The target is a helix-turn-helix transcriptional regulator from an unclassified Caballeronia, possibly just one domain of it.

Target sequence: MVDRKGAAKLLGKSLMTIAWLESNDPDFPAPFTLGKNNFYFLTNDLRAYVLKKAAQAKALKQQKMQAGSKT

Starting nanobody, numbered sequentially along its chain: QVQLVESGGGLVQAGGSLRLSCGASGTTDSINIMGWYRQASGKQRELVASIFEGGGTHYADSVKGRFTISRDNAKNTVYLQMNSLKPEDTAVYYCKAMRMRGDRLYEYWGQGTQVTVSS

Folding the sequences together gives this model.
Amino acid sequence: MVDRKGAAKLLGKSLMTIAWLESNDPDFPAPFTLGKNNFYFLTNDLRAYVLKKAAQAKALKQQKMQAGSKT
Amino acid sequence: QVQLVESGGGLVQAGGSLRLSCGASGTTDSINIMGWYRQASGKQRELVASIFEGGGTHYADSVKGRFTISRDNAKNTVYLQMNSLKPEDTAVYYCKAMRMRGDRLYEYWGQGTQVTVSS
Repeated sequence: MVDRKGAAKLLGKSLMTIAWLESNDPDFPAPFTLGKNNFYFLTNDLRAYVLKKAAQAKALKQQKMQAGSKT
Repeated sequence: QVQLVESGGGLVQAGGSLRLSCGASGTTDSINIMGWYRQASGKQRELVASIFEGGGTHYADSVKGRFTISRDNAKNTVYLQMNSLKPEDTAVYYCKAMRMRGDRLYEYWGQGTQVTVSS
């Protein structure tokens, strides 16, 4: 598991981008605490989020290529 | 203790413009992210636009090209210029501020301002 700094490093994003994704992207993992107001993510949940975004991007690219060829 | 005060809402005809303002008080520190959300009656609150302290912005697809978010870091104030307004833009608009202190994320909301766009 990683804290917000670790999530930022793992995703190649700024710390505040992680905070923004937590608040605004329903696919982004919810942080959890083990007490004392420290917040963590499971590394597998972060990996699953990235894979979901990659799959969405691939599907959109294929959709645009098909739409362009039909006309 | 951060407090957010929105202003600039009101009634406007379709095609018109409004400028929303939201001032943050109770801190001299920079606010990392400021933004605008809206909630139409019977719907979930949705992101309209966000602006990072460094100037990076995000917009909902429904408002791109029509709305512009900006901020004055010296005043801790965020603005939303709304042009080419449509009846579907009718909602209560909320200001939001996000501040990171250590590993803790603090979120603050304004009370909301009504924007009504008549056809």

Every structure and binding outcome here comes from prediction rather than measurement.

Binder I33 rests against target M16 and W20, and binder L105 against target A19. Is I33Y+L105F predicted to improve binding? No, it declines sharply, and the starting nanobody remains the working design. The variant cannot be placed reliably on the target, so it is unclear which new ring is responsible.

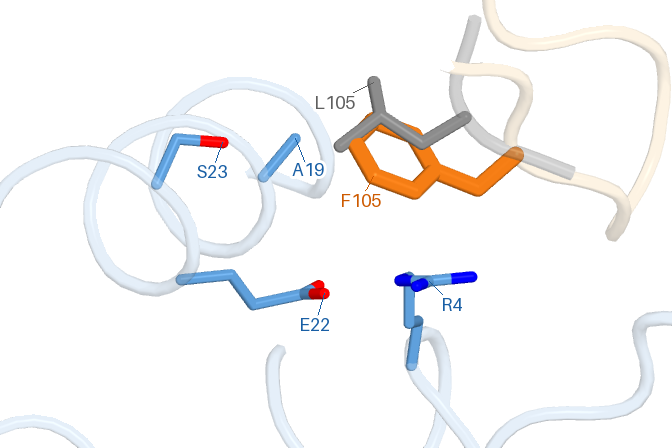
L105F is shown with target R4, A19, E22 and S23; in close-ups the old side chain is gray, the new one orange and the target's residues blue. These views use one predicted model apiece and draw its polar contacts as dashes; some don't hold up in repeat predictions, and the text doesn't count them.

Binder I33 meets target M16 and W20, while D103 makes a backbone hydrogen bond to target R4. What is the expected effect of I33V+D103E? Essentially none, and neither change is kept. E103 forms a salt bridge with target K5 and touches L15, but the R4 bond goes, V33 loses W20, and binder E107 loses its hydrogen bond to target S23. Gains and losses may cancel.

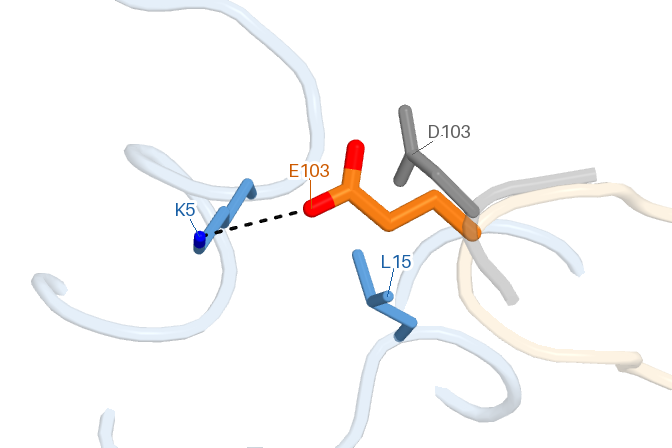
D103E is shown with target K5 and L15, the old binder laid onto the new pose.

Binder S50 touches and hydrogen-bonds to target W20, and D103 bonds through the backbone to target R4. After S50T+D103L, is the binder predicted to attach better? Yes, and both changes enter the working design. T50 preserves the W20 contacts, while L103 keeps the R4 bond and settles against target D3, K5 and L15. Leucine probably helps by covering nonpolar surface, though threonine may contribute too.

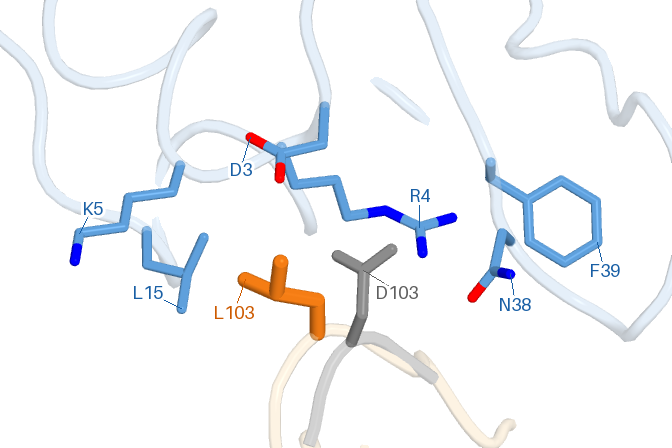
D103L is shown with target D3, R4, K5, L15, N38 and F39.

Binder M100 lies against target R4, L15 and M16, and E107 hydrogen-bonds to target S23. Does M100R+E107Y leave predicted affinity intact? No, it drops steeply, and the variant is discarded. No dependable complex emerges. Arginine plausibly suits neither the greasy L15 and M16 nor the positive R4, but the tyrosine could share the blame.

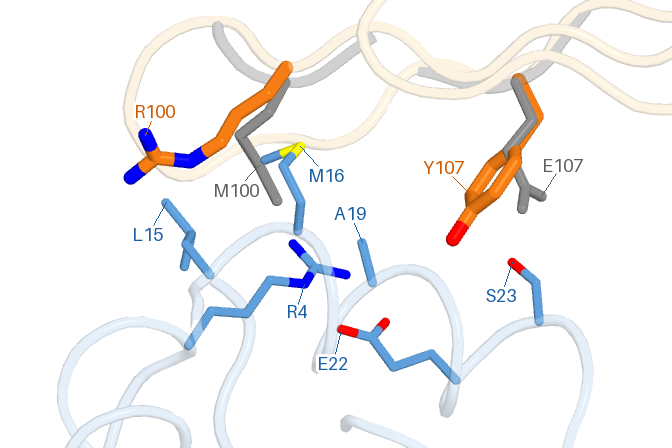
M100R+E107Y is shown with target R4, L15, M16, A19, E22 and S23, the variant laid onto the earlier pose.

Binder K96 only grazes target S23, while M100 contacts target R4, L15 and M16. Does K96P+M100F improve modelled binding? No, it falls far below the working design, with no trustworthy placement. Proline may distort the base of the binder's CDR3 loop, or a rigid ring may fit poorly at 100.

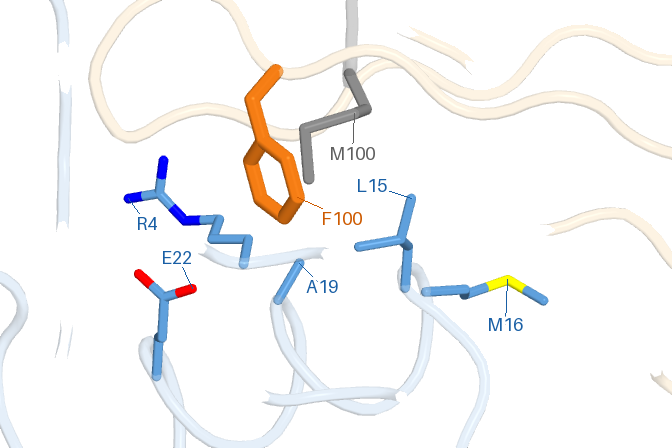
M100F is shown with target R4, L15, M16, A19 and E22.

Binder M100 touches target R4, L15 and M16, and L105 touches target A19. How is M100I+L105F expected to affect binding? It enhances it, and both changes are carried forward. I100 covers target L15, M16 and A19, while F105 spreads across R4, L15, I18, A19 and E22. Together they appear to fill a largely hydrophobic helical face better. The earlier setback with L105F may therefore reflect I33Y or different neighboring residues.

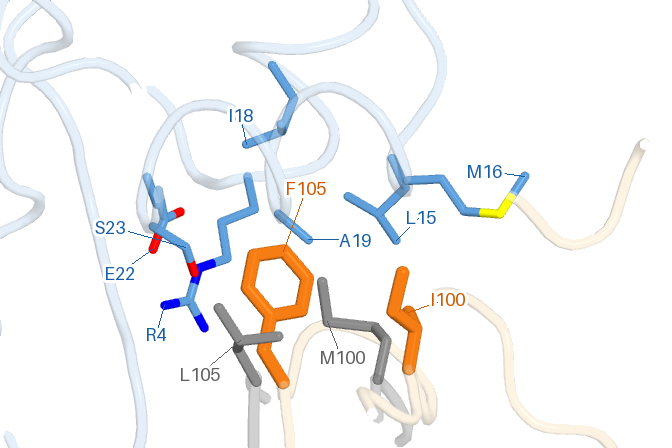
M100I+L105F is shown with target R4, L15, M16, I18, A19, E22 and S23.

Binder F52 leans on target W20, and F105 covers the patch around target I18 and A19. With F52I+F105H, is attachment predicted to be stronger? No, it is much weaker, so the working design stands. The binding position becomes uncertain. Losing an aromatic partner for W20 could matter, as could putting a smaller, polar ring on that patch.

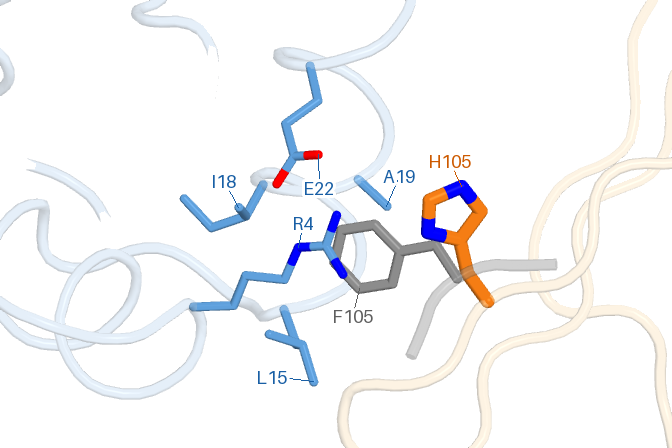
F105H is shown with target R4, L15, I18, A19 and E22, the variant laid onto the earlier pose.

Binder T50 hydrogen-bonds to target W20, and F105 sits over target L15, I18 and A19. Does computed affinity hold up under T50R+F105Y? No, it falls heavily, and neither change stays. The binder adopts a different pose: R50 bonds to the backbone of target P26 and forms a salt bridge with D27, but lies near the like-charged K52. Y105 meets target L51, K52 and A55. Arginine may be too long to fit beside W20, although the tyrosine's hydroxyl is not ruled out.

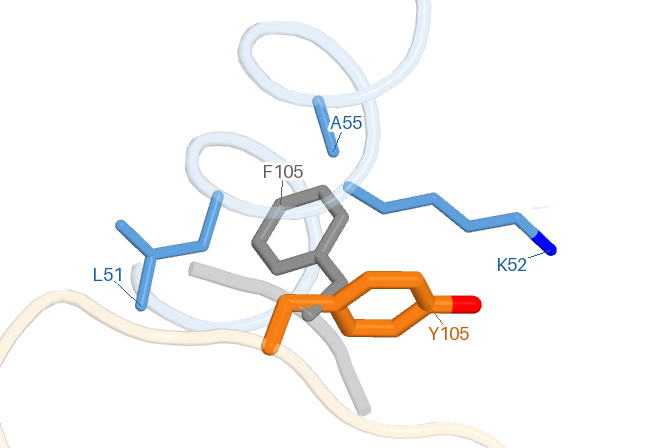
F105Y is shown with target L51, K52 and A55, the old binder laid onto the new pose.

Binder H58 touches target W20, and I100 touches target L15, M16 and A19. Is binding predicted to improve with H58N+I100R? No, it worsens greatly, and the pair is dropped. No credible arrangement is found. Arginine at 100 again accompanies a large loss, suggesting that this spot disfavors positive charge, though removing the ring at 58 may also hurt.

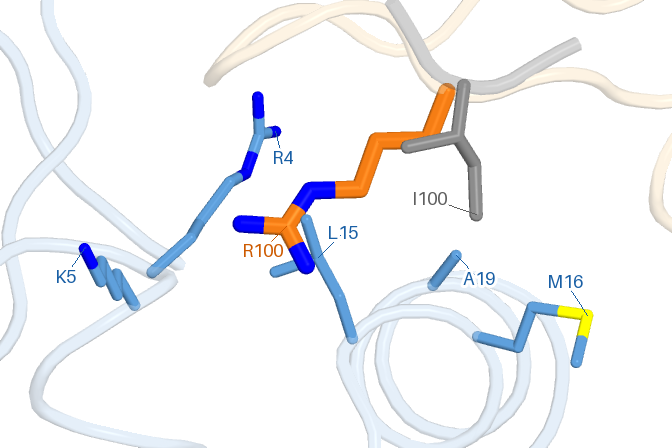
I100R is shown with target R4, K5, L15, M16 and A19, the variant laid onto the earlier pose.

Binder N32 contacts target M16, and F105 spans target R4, L15, I18, A19 and E22. What effect is expected from N32W+F105Q? Binding is greatly diminished, and the working design is retained. The variant's position is unresolved. Glutamine is probably a poor substitute for a hydrophobic ring, and tryptophan may crowd M16.

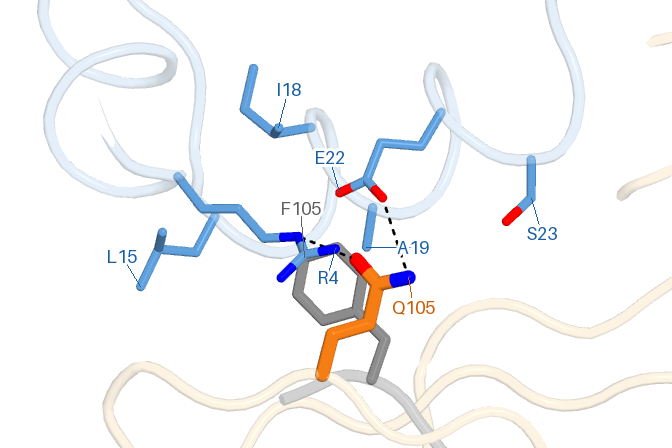
F105Q is shown with target R4, L15, I18, A19, E22 and S23.

Binder I33 now touches target M16, and H58 touches target W20. Does the modelled binder attach better after I33W+H58F? No, about as before, so neither is adopted. W33 trades M16 for target W20 and S23, F58 stays against W20, and the hydrogen bond from binder E107 to S23 disappears. Position 33 seems to have room for a large ring, so size alone hardly explains the I33Y variant.

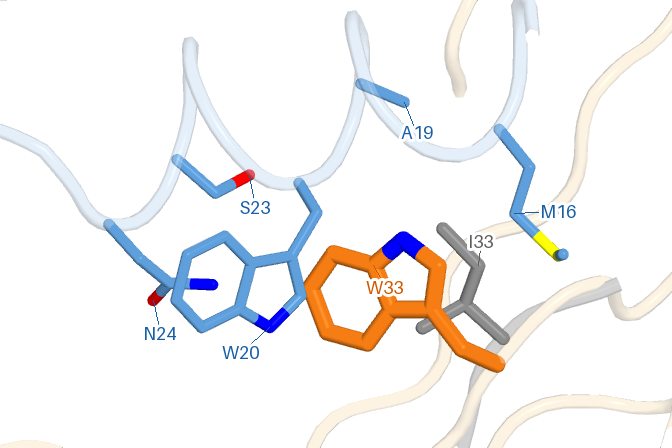
I33W is shown with target M16, A19, W20, S23 and N24.

Binder I100 meets target L15, M16 and A19, and E107 hydrogen-bonds to target S23. Is predicted affinity preserved by I100L+E107N? No, it drops, and the variant is set aside. L100 no longer reaches A19, and N107 merely brushes S23. Since other variants lose the S23 bond at no net cost, the altered branching at 100 is the likelier cause.

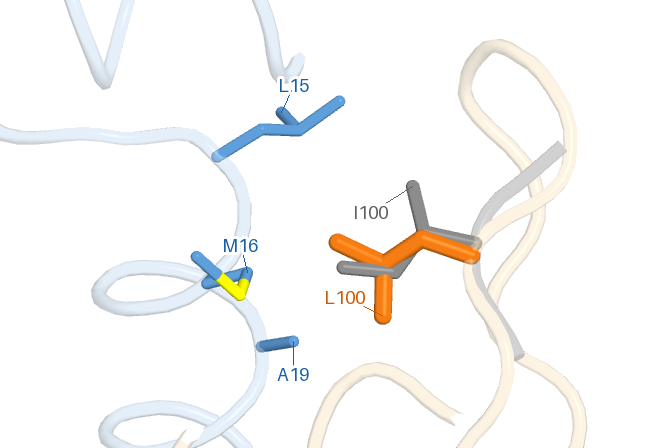
I100L is shown with target L15, M16 and A19.

Binder M98 rests on target A19, while L103 touches target D3, K5 and L15 and bonds to R4. Does M98A+L103Y improve computed binding? No, it declines steeply, and neither change is kept. The complex cannot be modelled with confidence. Alanine may leave a gap over A19, or tyrosine may fit badly in leucine's place.

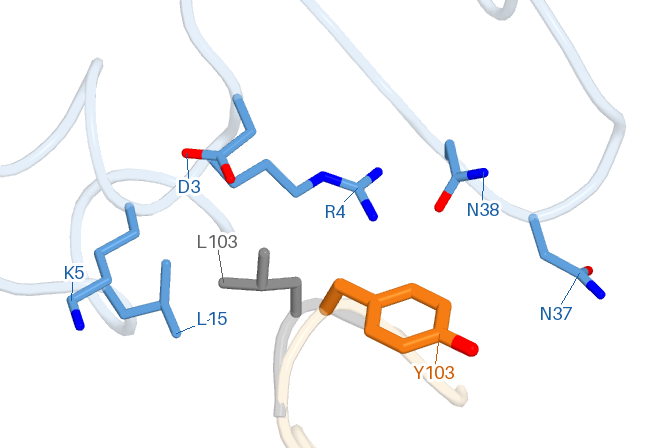
L103Y is shown with target D3, R4, K5, L15, N37 and N38, the variant laid onto the earlier pose.

Binder L103 lies along target D3, K5 and L15, and F105 covers the surface around target A19. What is L103R+F105L expected to do to binding? It weakens it severely, leaving the working design unchanged. R103 retains only the backbone bond to target R4, and L105 touches only A19. The lost coverage is a likely cause, perhaps compounded by positive charge near target R4 and K5.

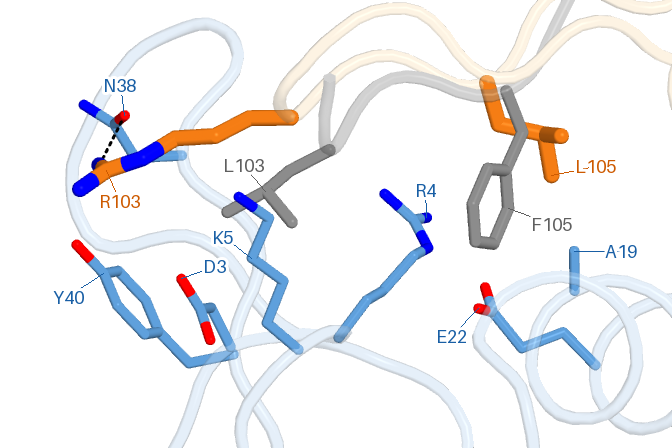
L103R+F105L is shown with target D3, R4, K5, A19, E22, N38 and Y40.

Binder T50 hydrogen-bonds to target W20, and E53 touches target M16. Is the binder predicted to attach better with T50M+E53L? No, far less well, and both changes are left behind. No convincing docked structure results. Methionine, like arginine, is long and lacks the hydroxyl of serine or threonine, which may matter beside W20. The part played by E53L is unknown.

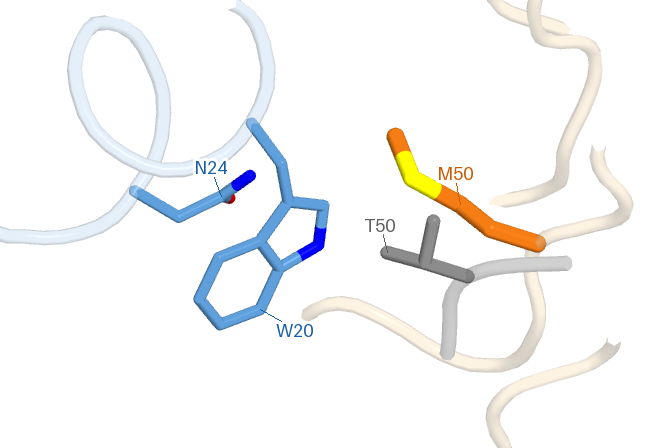
T50M is shown with target W20 and N24.

Binder R104 lies against target N37, and E107 hydrogen-bonds to target S23. Does R104Q+E107H leave predicted affinity where it was? No, it increases, and both changes join the working design. Q104 hydrogen-bonds to the backbone of target N37, H107 scarcely reaches S23, and binder M98 regains contact with S23. The new bond and the removal of positive charge near target R4 may help, but neither change is tested alone.

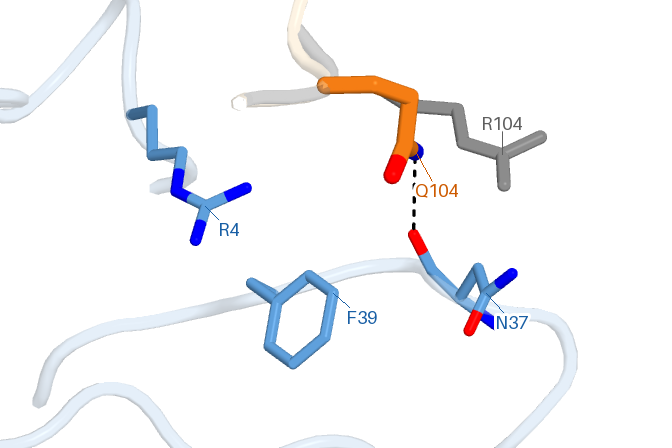
R104Q is shown with target R4, N37 and F39.

The best design overall carries S50T+M100I+D103L+R104Q+L105F+E107H. It is predicted to bind far better than the starting nanobody, with moderate confidence in its interface.

Final sequence: QVQLVESGGGLVQAGGSLRLSCGASGTTDSINIMGWYRQASGKQRELVATIFEGGGTHYADSVKGRFTISRDNAKNTVYLQMNSLKPEDTAVYYCKAMRIRGLQFYHYWGQGTQVTVSS

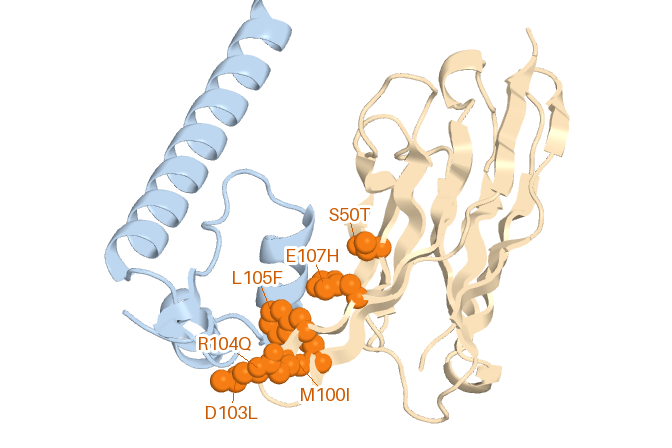
The whole final complex is shown with the target pale blue, the binder pale orange and the side chains that differ from the start as orange spheres.

The predictions favor close hydrophobic coverage of the target helix from L15 to N24. On the binder, that means isoleucine at 100 and phenylalanine at 105, supported by M98, plus leucine at 103 reaching toward target D3 and K5 while keeping its backbone bond to R4. Around target W20, they favor a small hydroxyl-bearing residue at 50, rings at 52 and 58, and a hydrophobic residue at 33, whose size can vary. Framework Y37 and L47 meet target N24, though neither is varied. Neutral glutamine suits 104, and a hydrogen bond from 107 appears dispensable.

The predictions disfavor variants with long side chains at 50, arginine at 100 or 103, or smaller or more polar replacements for F105. Because every change comes paired with another, these preferences for single positions remain inferences.